Tuning a minibinder against a bacterial phosphoglycolate phosphatase

The starting design is a helical minibinder of 90 residues that rests its third and fourth helices against the target, phosphoglycolate phosphatase from an Oligoflexia bacterium. All structures and binding effects described here are computed predictions, not measurements.

Target sequence: MRYDSIIFDLDGTLWDMSSSEDMYPGVGLGLQMLARKHPLYIVSNCPKGYIEKFYRISGLGLLFKDQECYGNTGEMKAHNIKLVIERNQLKRPIYVGDTVGDGRAARACGIPFVHVRYGYALEAECEFAAQSFEEVVGYLLIP

Starting design: MEEEFKEILKEVAELLKKAGKEEEAEEVELDLENGDLSIEQKMIIASKTFELVVEIADENEELTEEVRELLEKITDLFQELMEEYDKENR

Computed backbone of the complex, before any changes:
Amino acid sequence: MRYDSIIFDLDGTLWDMSSSEDMYPGVGLGLQMLARKHPLYIVSNCPKGYIEKFYRISGLGLLFKDQECYGNTGEMKAHNIKLVIERNQLKRPIYVGDTVGDGRAARACGIPFVHVRYGYALEAECEFAAQSFEEVVGYLLIP
Amino acid sequence: MEEEFKEILKEVAELLKKAGKEEEAEEVELDLENGDLSIEQKMIIASKTFELVVEIADENEELTEEVRELLEKITDLFQELMEEYDKENR
Repeated sequence: MRYDSIIFDLDGTLWDMSSSEDMYPGVGLGLQMLARKHPLYIVSNCPKGYIEKFYRISGLGLLFKDQECYGNTGEMKAHNIKLVIERNQLKRPIYVGDTVGDGRAARACGIPFVHVRYGYALEAECEFAAQSFEEVVGYLLIP
Repeated sequence: MEEEFKEILKEVAELLKKAGKEEEAEEVELDLENGDLSIEQKMIIASKTFELVVEIADENEELTEEVRELLEKITDLFQELMEEYDKENR
């Protein structure tokens, strides 16, 4: 596999801030498919407790091996990505997010970035731009 | 709670404007005007605004202290919303 681990942003990537529940279409099944092949992680610029809320509401918390956020560390996204990489000994991680800031964080870490265009942000430089979560899954499962 | 949520969103919009992020500020102002947000939606908005405020510090070192202060307020609001959410879903 080109990548051995997948680190996700949360808001605008997995979870739709404009609706009450609410993972984007295809995210639930897609995460289950990816988790069969790759360890999954979350790194977000969210307050403490927010990732745990996502786990509780989605029921998908067992798919994720580790997580980190600004609310826990007081550090920017790039620092938290590096922390997850180091403490989990990740060799070829890829970051999946929806903003220019996500792309900058991935670049600062020297890792590839998948930009999802169904989120809240304008275009960003990336290894792959996905129009749906199904496209993210297809891209990440290519050997 | 409702008044606190709106006051914090106003502060976020003002900080975004100081940082030159006028499009993001307009999005926050739209959320501010929505009177029918659920507790769950307010928690999501609090996280979105938290992320926007963090990005300001990343791009504007001179605003770091204002960012820190506002992030503490958003964190407190989020915890209060979580407690209310838990009471409704026990």

The binder's third helix runs from Met43, against target Lys53, to Glu59, beside target Arg104. Its fourth helix lays Leu71 on target Tyr70 and Phe78 across target Pro47, Gly49 and Tyr50. Each mutant carries one substitution in the binder and is compared with the parent sequence, meaning the best design up to that point.

Q: Binder Glu40, on the third helix, only grazes target Ser20, Glu21 and Ile57. What is the expected binding outcome of Glu40 to Arg?

A: Probably unchanged binding. Arginine just brushes target Asp22, so the reversed charge seems to find no firm partner. Glu40 stays.

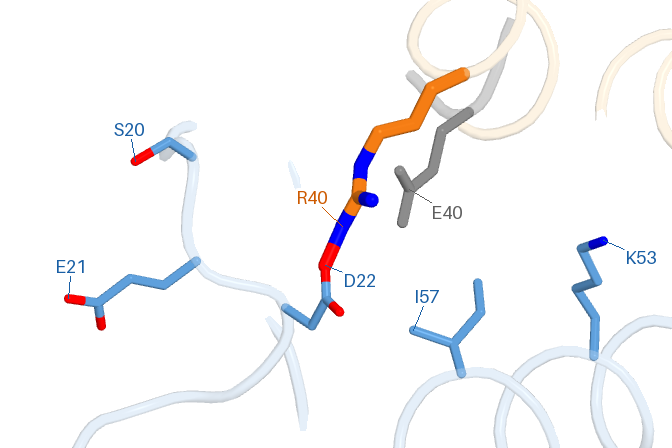
Glu40 to Arg, with the old side chain gray, the new one orange, and target Ser20, Glu21, Asp22, Lys53 and Ile57 blue. Throughout, dashed lines are the polar contacts of just the one model drawn; the text goes by what most predictions agree on, which may be fewer bonds.

Q: Binder Gln79, on the fourth helix, hydrogen-bonds to the backbone of target Lys48. Assume Gln79 to Gly were introduced. Is binding predicted to drop?

A: No, it is predicted to stay level. Glycine makes no lasting contact, which suggests that the hydrogen bond contributes little. The parent sequence is kept.

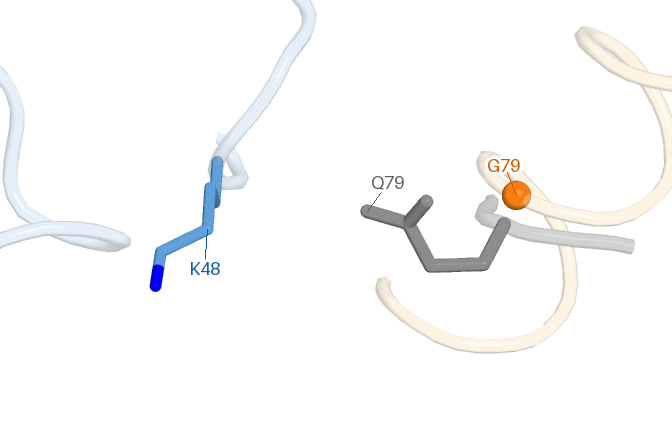
Gln79 to Gly beside target Lys48.

Q: The binder's own Lys48, on the third helix, lies against target Met17. What is the expected affinity change for the Lys48 to Gln mutant?

A: None to speak of. Glutamine also rests on Met17, so that contact apparently needs no positive charge. Binder Asp58 loses touch with target Met76, and the substitution is not adopted.

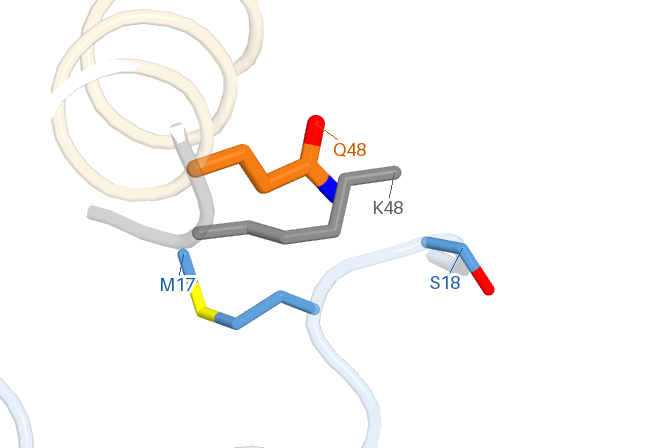
Binder Lys48 to Gln near target Met17 and Ser18.

Q: Binder Glu59 forms a salt bridge with target Arg104. So if I introduce Glu59 to Ser, does predicted binding go down?

A: No, it holds steady in the model. The bridge disappears, as does the contact of binder Glu51 with target Asn45. Water competes for charged groups, which may make such a bridge worth little. Glu59 remains.

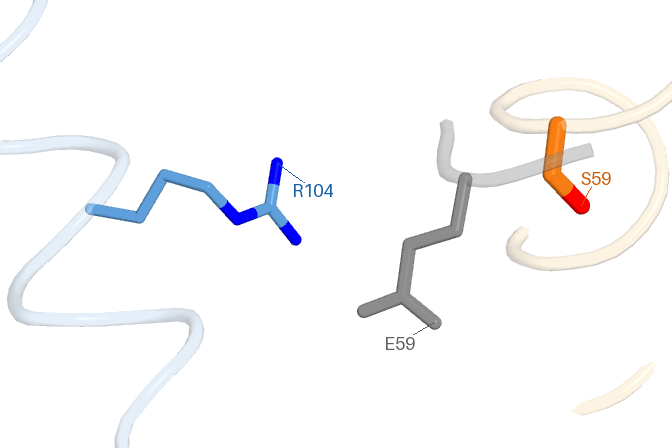
Glu59 to Ser beside target Arg104.

Q: Binder Phe50, in the middle of the third helix, nestles against target Asn45, Cys46, Pro47 and Tyr70. Does Phe50 to Gly reduce predicted binding?

A: Yes, it is predicted to reduce it. The binder can no longer be placed reliably on the target, so its contacts are uncertain. Losing the ring probably removes important packing, and glycine may also loosen the helix. Phe50 is retained.

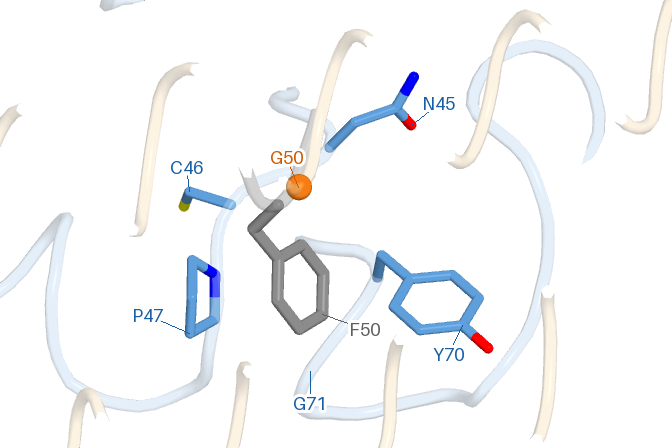
Phe50 to Gly among target Asn45, Cys46, Pro47, Tyr70 and Gly71.

Q: Phe50 to Asn offers the same target patch, Asn45 through Pro47 plus Tyr70, a polar amide. Does this mutant still hold on as well as the parent sequence in the model?

A: No, it is predicted to hold on less well. Again there is no trustworthy bound arrangement. A small polar group seems unable to replace the broad aromatic surface, and Phe50 stays.

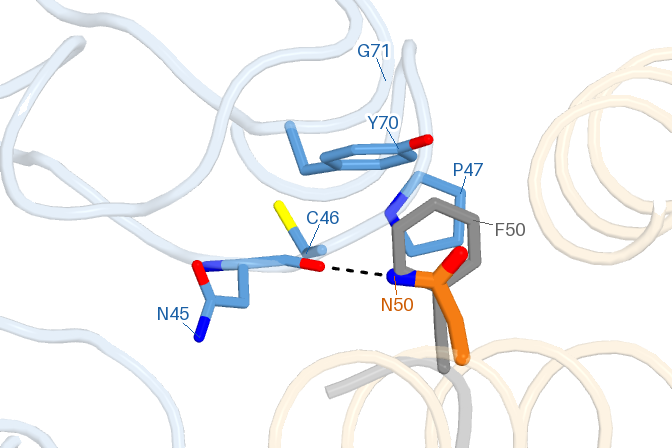
Phe50 to Asn among target Asn45, Cys46, Pro47, Tyr70 and Gly71.

Q: Next along the helix, binder Glu51 touches target Asn45 and lies close to target Asp9 and Asp11. What is the expected binding outcome of Glu51 to Gln?

A: Probably improved binding. Glutamine hydrogen-bonds to target Asp11, although binder Ile44 slips off target Met17. The amide is about the size of the carboxylate it replaces, so the gain likely comes from trading repulsion between acids for a hydrogen bond. Gln51 enters the parent sequence.

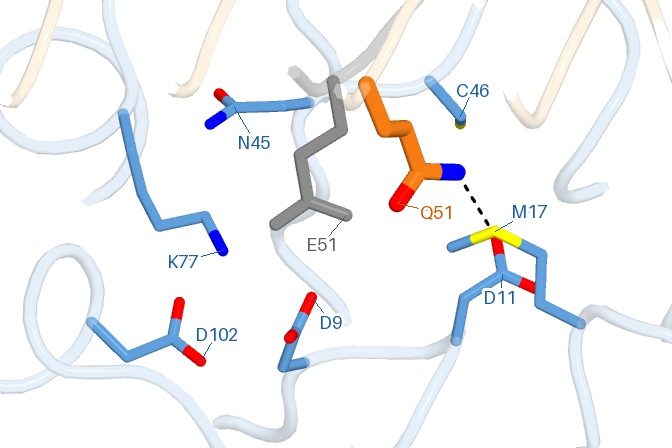
Glu51 to Gln, with nearby target residues including Asp9, Asp11, Asn45 and Cys46.

Q: In this parent sequence, binder Glu40 sits near target Glu21. Assume Glu40 to Asn were introduced. Is binding predicted to drop?

A: No, it is predicted to rise. Asparagine hydrogen-bonds to target Ser20, Glu21 and Lys53, and binder Ile44 returns to target Met17. Since arginine removed the negative charge earlier without benefit, engaging these neighbours may matter as well as easing repulsion. Asn40 is carried forward.

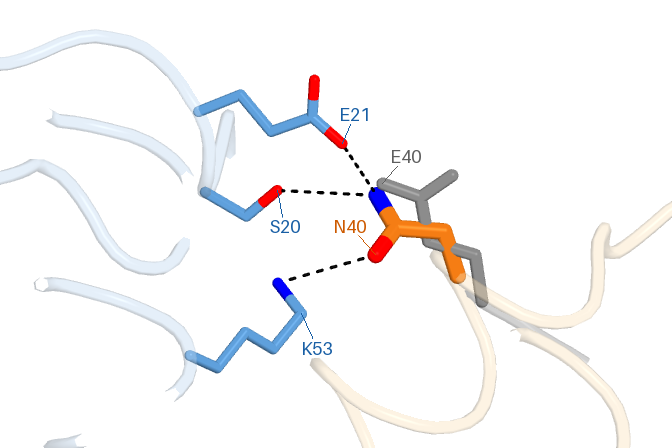
Glu40 to Asn near target Ser20, Glu21 and Lys53.

Q: Binder Gln51 now hydrogen-bonds to target Asp11 and leans on target Asn45 and Cys46. What is the expected affinity change for the Gln51 to Lys mutant?

A: A predicted decrease. Lysine forms a salt bridge with Asp11 but leaves Asn45 and Cys46. Binder Val54 gains target Met76, while binder Ser47 loses target Pro47. Perhaps the bridge cannot repay the lost packing and the cost of stripping water from a charge. Gln51 stays.

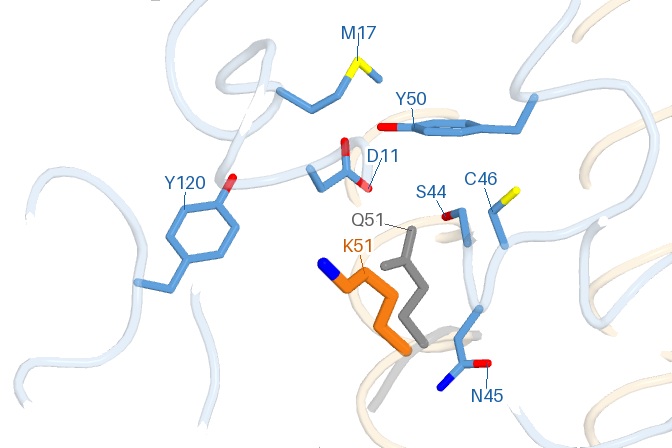
Gln51 to Lys, with nearby target residues including Asp11, Asn45 and Cys46.

Q: Binder Asp86, toward the end of the fourth helix, makes only glancing contact with target Arg56. So if I introduce Asp86 to Phe, does predicted binding go down?

A: Yes, it drops in the model. The ring does settle against Arg56, so the contacts alone do not explain the loss. An acidic side chain may simply suit the arginine's surroundings better than a bulky nonpolar one. Asp86 is kept.

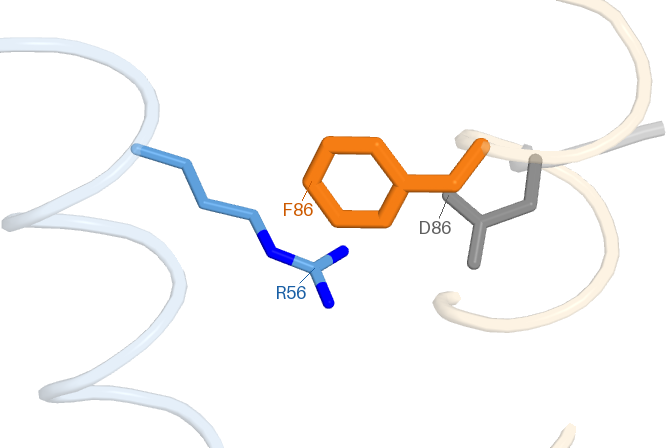
Asp86 to Phe beside target Arg56.

Q: Binder Thr75, on the fourth helix, has no consistent contact with the target. Does Thr75 to Asn reduce predicted binding?

A: No, it increases predicted binding by a large margin. Asparagine hydrogen-bonds to the backbone of target Lys48 and Gly71 and fits against Gly71. Other contacts appear too: binder Leu63 with target Tyr70, binder Gln79 with target Lys48, and binder Met82 with target Lys53. The amide reaches farther than threonine's hydroxyl, and bridging two stretches of backbone probably seats the whole helix more closely. Asn75 joins the parent sequence.

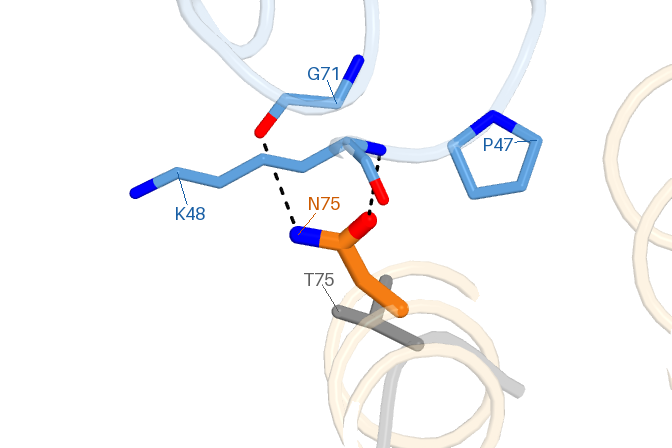
Thr75 to Asn near target Pro47, Lys48 and Gly71.

Q: Binder Asp58, on the third helix, rests on target Met76 and forms a salt bridge with target Arg104. Is the Asp58 to Gln mutant expected to hold on as well as before?

A: Yes, just as well in the model. Glutamine keeps Met76 and exchanges the bridge for hydrogen bonds to target Asn45 and the backbone of target Lys77. Binder Met82 shifts from target Lys53 to Gly49. The changes seem to cancel, and Asp58 stays.

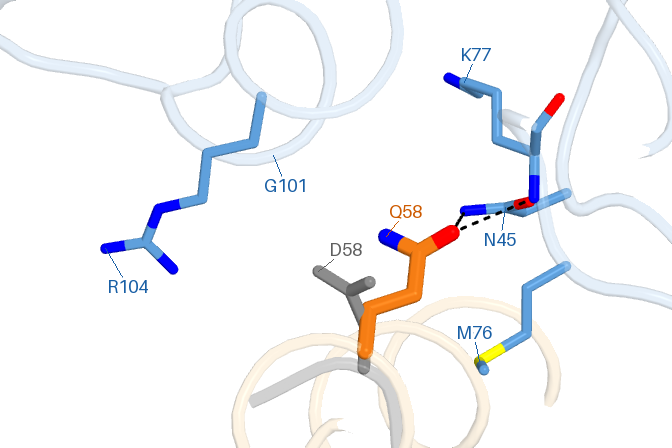
Asp58 to Gln among target Asn45, Met76, Lys77, Gly101 and Arg104.

Q: In the current parent sequence, binder Asp86 makes a salt bridge with target Arg56. What is the expected binding outcome of Asp86 to Glu?

A: Probably unchanged binding. The longer acid finds no stable contact, so the bridge looks dispensable, and phenylalanine's earlier penalty probably has another source, such as its bulk or lack of charge. Asp86 remains.

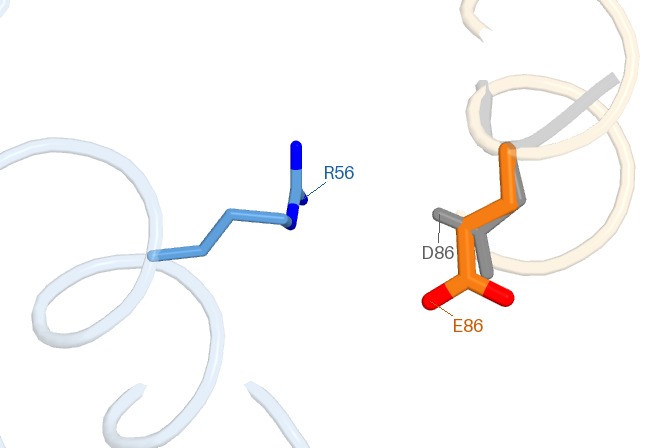
Asp86 to Glu beside target Arg56.

Q: Binder Ile8 lies in the first helix, away from the target. Assume Ile8 to Ala were introduced. Is binding predicted to drop?

A: No, it is predicted to stay level. Alanine is likewise out of reach of the target, though this says little about the stability of the binder's own fold. Ile8 is kept.

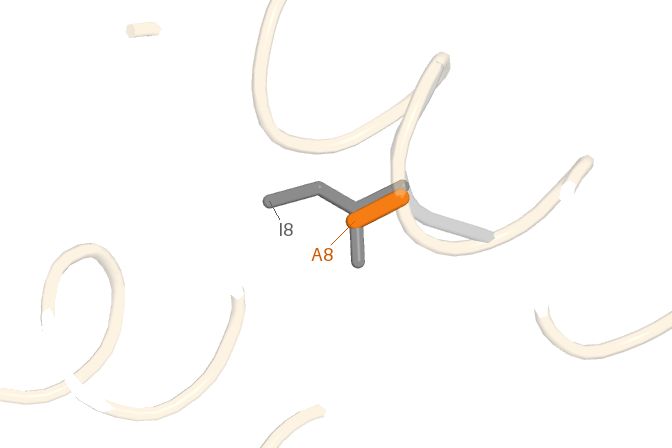
Ile8 to Ala, with no target residue near enough to show.

Q: Binder Gln41 is on the third helix but has no regular partner on the target. What is the expected affinity change for the Gln41 to Asp mutant?

A: None to speak of. Aspartate finds no partner either, so its charge presumably stays clear of the target's acids. The parent sequence stands.

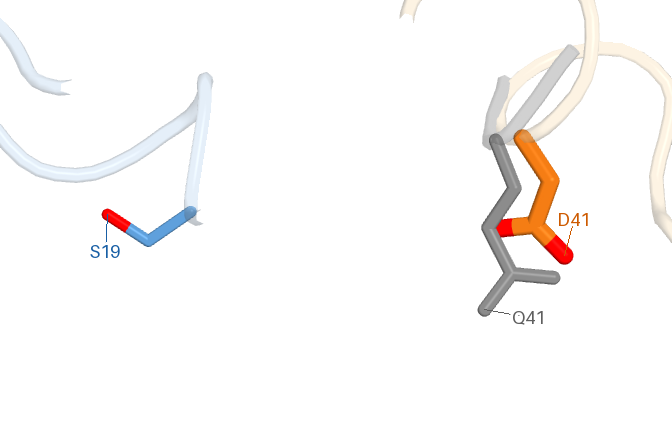
Gln41 to Asp near target Ser19.

Q: Binder Asn40 currently hydrogen-bonds to target Glu21 and Lys53. So if I introduce Asn40 to Lys, does predicted binding go down?

A: No, computed binding holds steady. Lysine forms a salt bridge with Glu21, while binder Met82 moves from target Lys53 to Gly49. Asparagine and lysine both engage Glu21, which arginine did not do in the starting design, and that may be why they are interchangeable here. Asn40 stays.

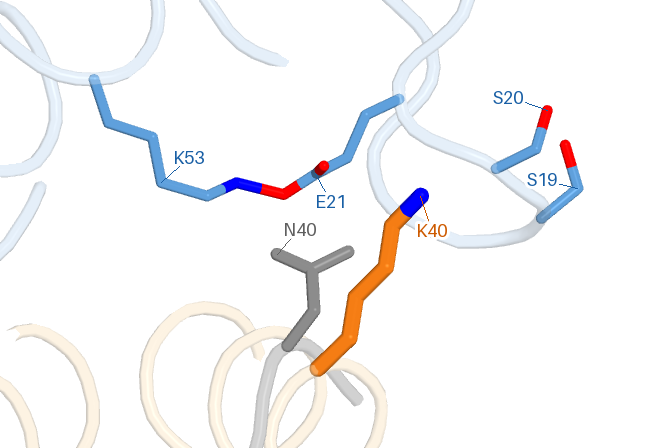
Asn40 to Lys near target Ser19, Ser20, Glu21 and Lys53.

Q: One helical turn along, binder Ile44 now presses against target Ser18 and Glu21. Does Ile44 to Thr reduce predicted binding?

A: No, binding is expected to hold. The smaller threonine merely skims target Met17, suggesting that the isoleucine's packing adds little. The substitution is not carried forward.

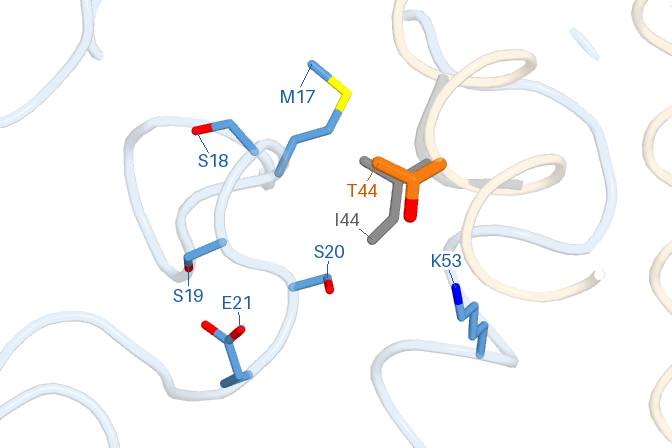
Ile44 to Thr beside target Met17 through Glu21 and Lys53.

Q: Binder Phe50 still covers target Asn45, Cys46, Pro47 and Tyr70. Is the Phe50 to Ala mutant expected to hold on as well as before?

A: No, it is predicted to hold on less well. Alanine reaches only Pro47. Binder Val54 and Leu63 both lose target Tyr70 and binder Met82 loses target Lys53, though binder Phe78 picks up target Lys48. Because alanine favors helices, the missing ring is the likeliest common cause of the losses with glycine, asparagine and alanine. Phe50 is retained.

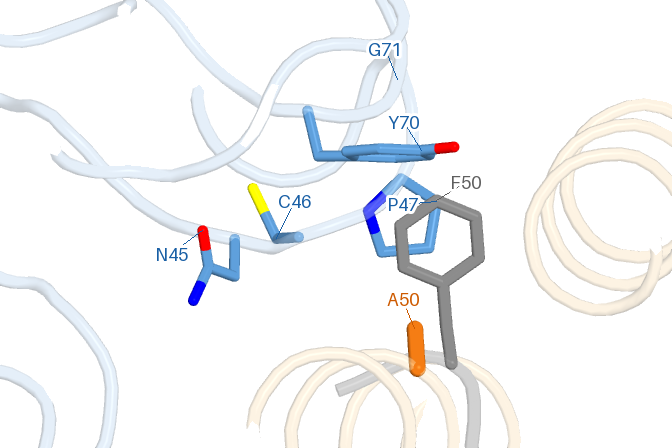
Phe50 to Ala among target Asn45, Cys46, Pro47, Tyr70 and Gly71.

Q: Binder Gln79 now both lies against target Lys48 and hydrogen-bonds to its backbone. What is the expected binding outcome of Gln79 to Ser?

A: Probably unchanged binding. Serine scarcely reaches that lysine, and as with glycine, the lost contact appears to matter little. Gln79 stays.

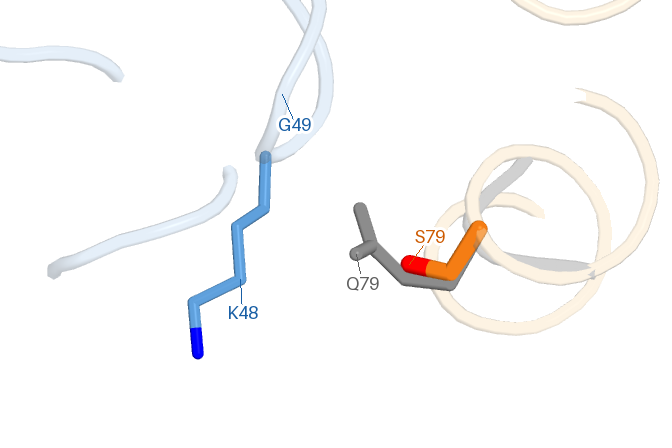
Gln79 to Ser near target Lys48 and Gly49.

The best design combines Glu40 to Asn, Glu51 to Gln and Thr75 to Asn. Its interface is modelled with confidence, and it is predicted to bind far better than the starting design.

Final design: MEEEFKEILKEVAELLKKAGKEEEAEEVELDLENGDLSINQKMIIASKTFQLVVEIADENEELTEEVRELLEKINDLFQELMEEYDKENR

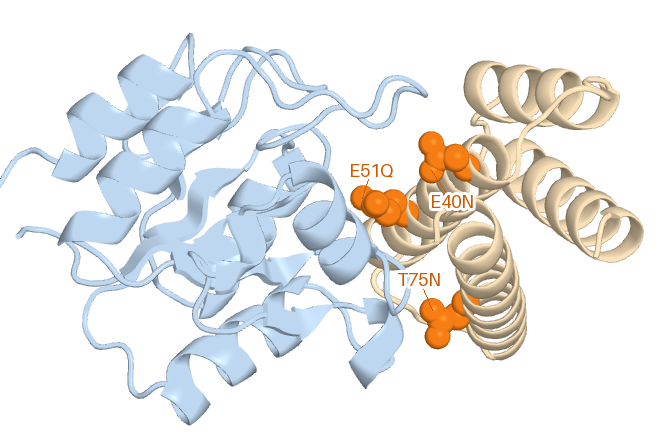
The final complex, with the target pale blue, the binder pale orange, and the substituted side chains Asn40, Gln51 and Asn75 as orange spheres.

Against this target, the predictions favor an aromatic anchor flanked by well-placed amides. Binder position 50 wants phenylalanine's broad ring over target Asn45, Cys46, Pro47 and Tyr70. Position 75 gives the largest gain, with an asparagine that links the backbone of target Lys48 and Gly71. Position 51 does best with neutral glutamine bonded to target Asp11, and position 40 with a side chain that engages target Glu21, either asparagine or lysine. Binder Val54, Leu63, Leu71 and Phe78 supply further nonpolar packing, though no mutant tests them directly.

Binder positions 44, 48, 58, 59 and 79 tolerate the substitutions tried, even where a hydrogen bond or salt bridge is lost. The predictions argue against small side chains at 50, glutamate facing the target's acids at 40 or 51, lysine in place of glutamine at 51, and phenylalanine in place of the acid at 86.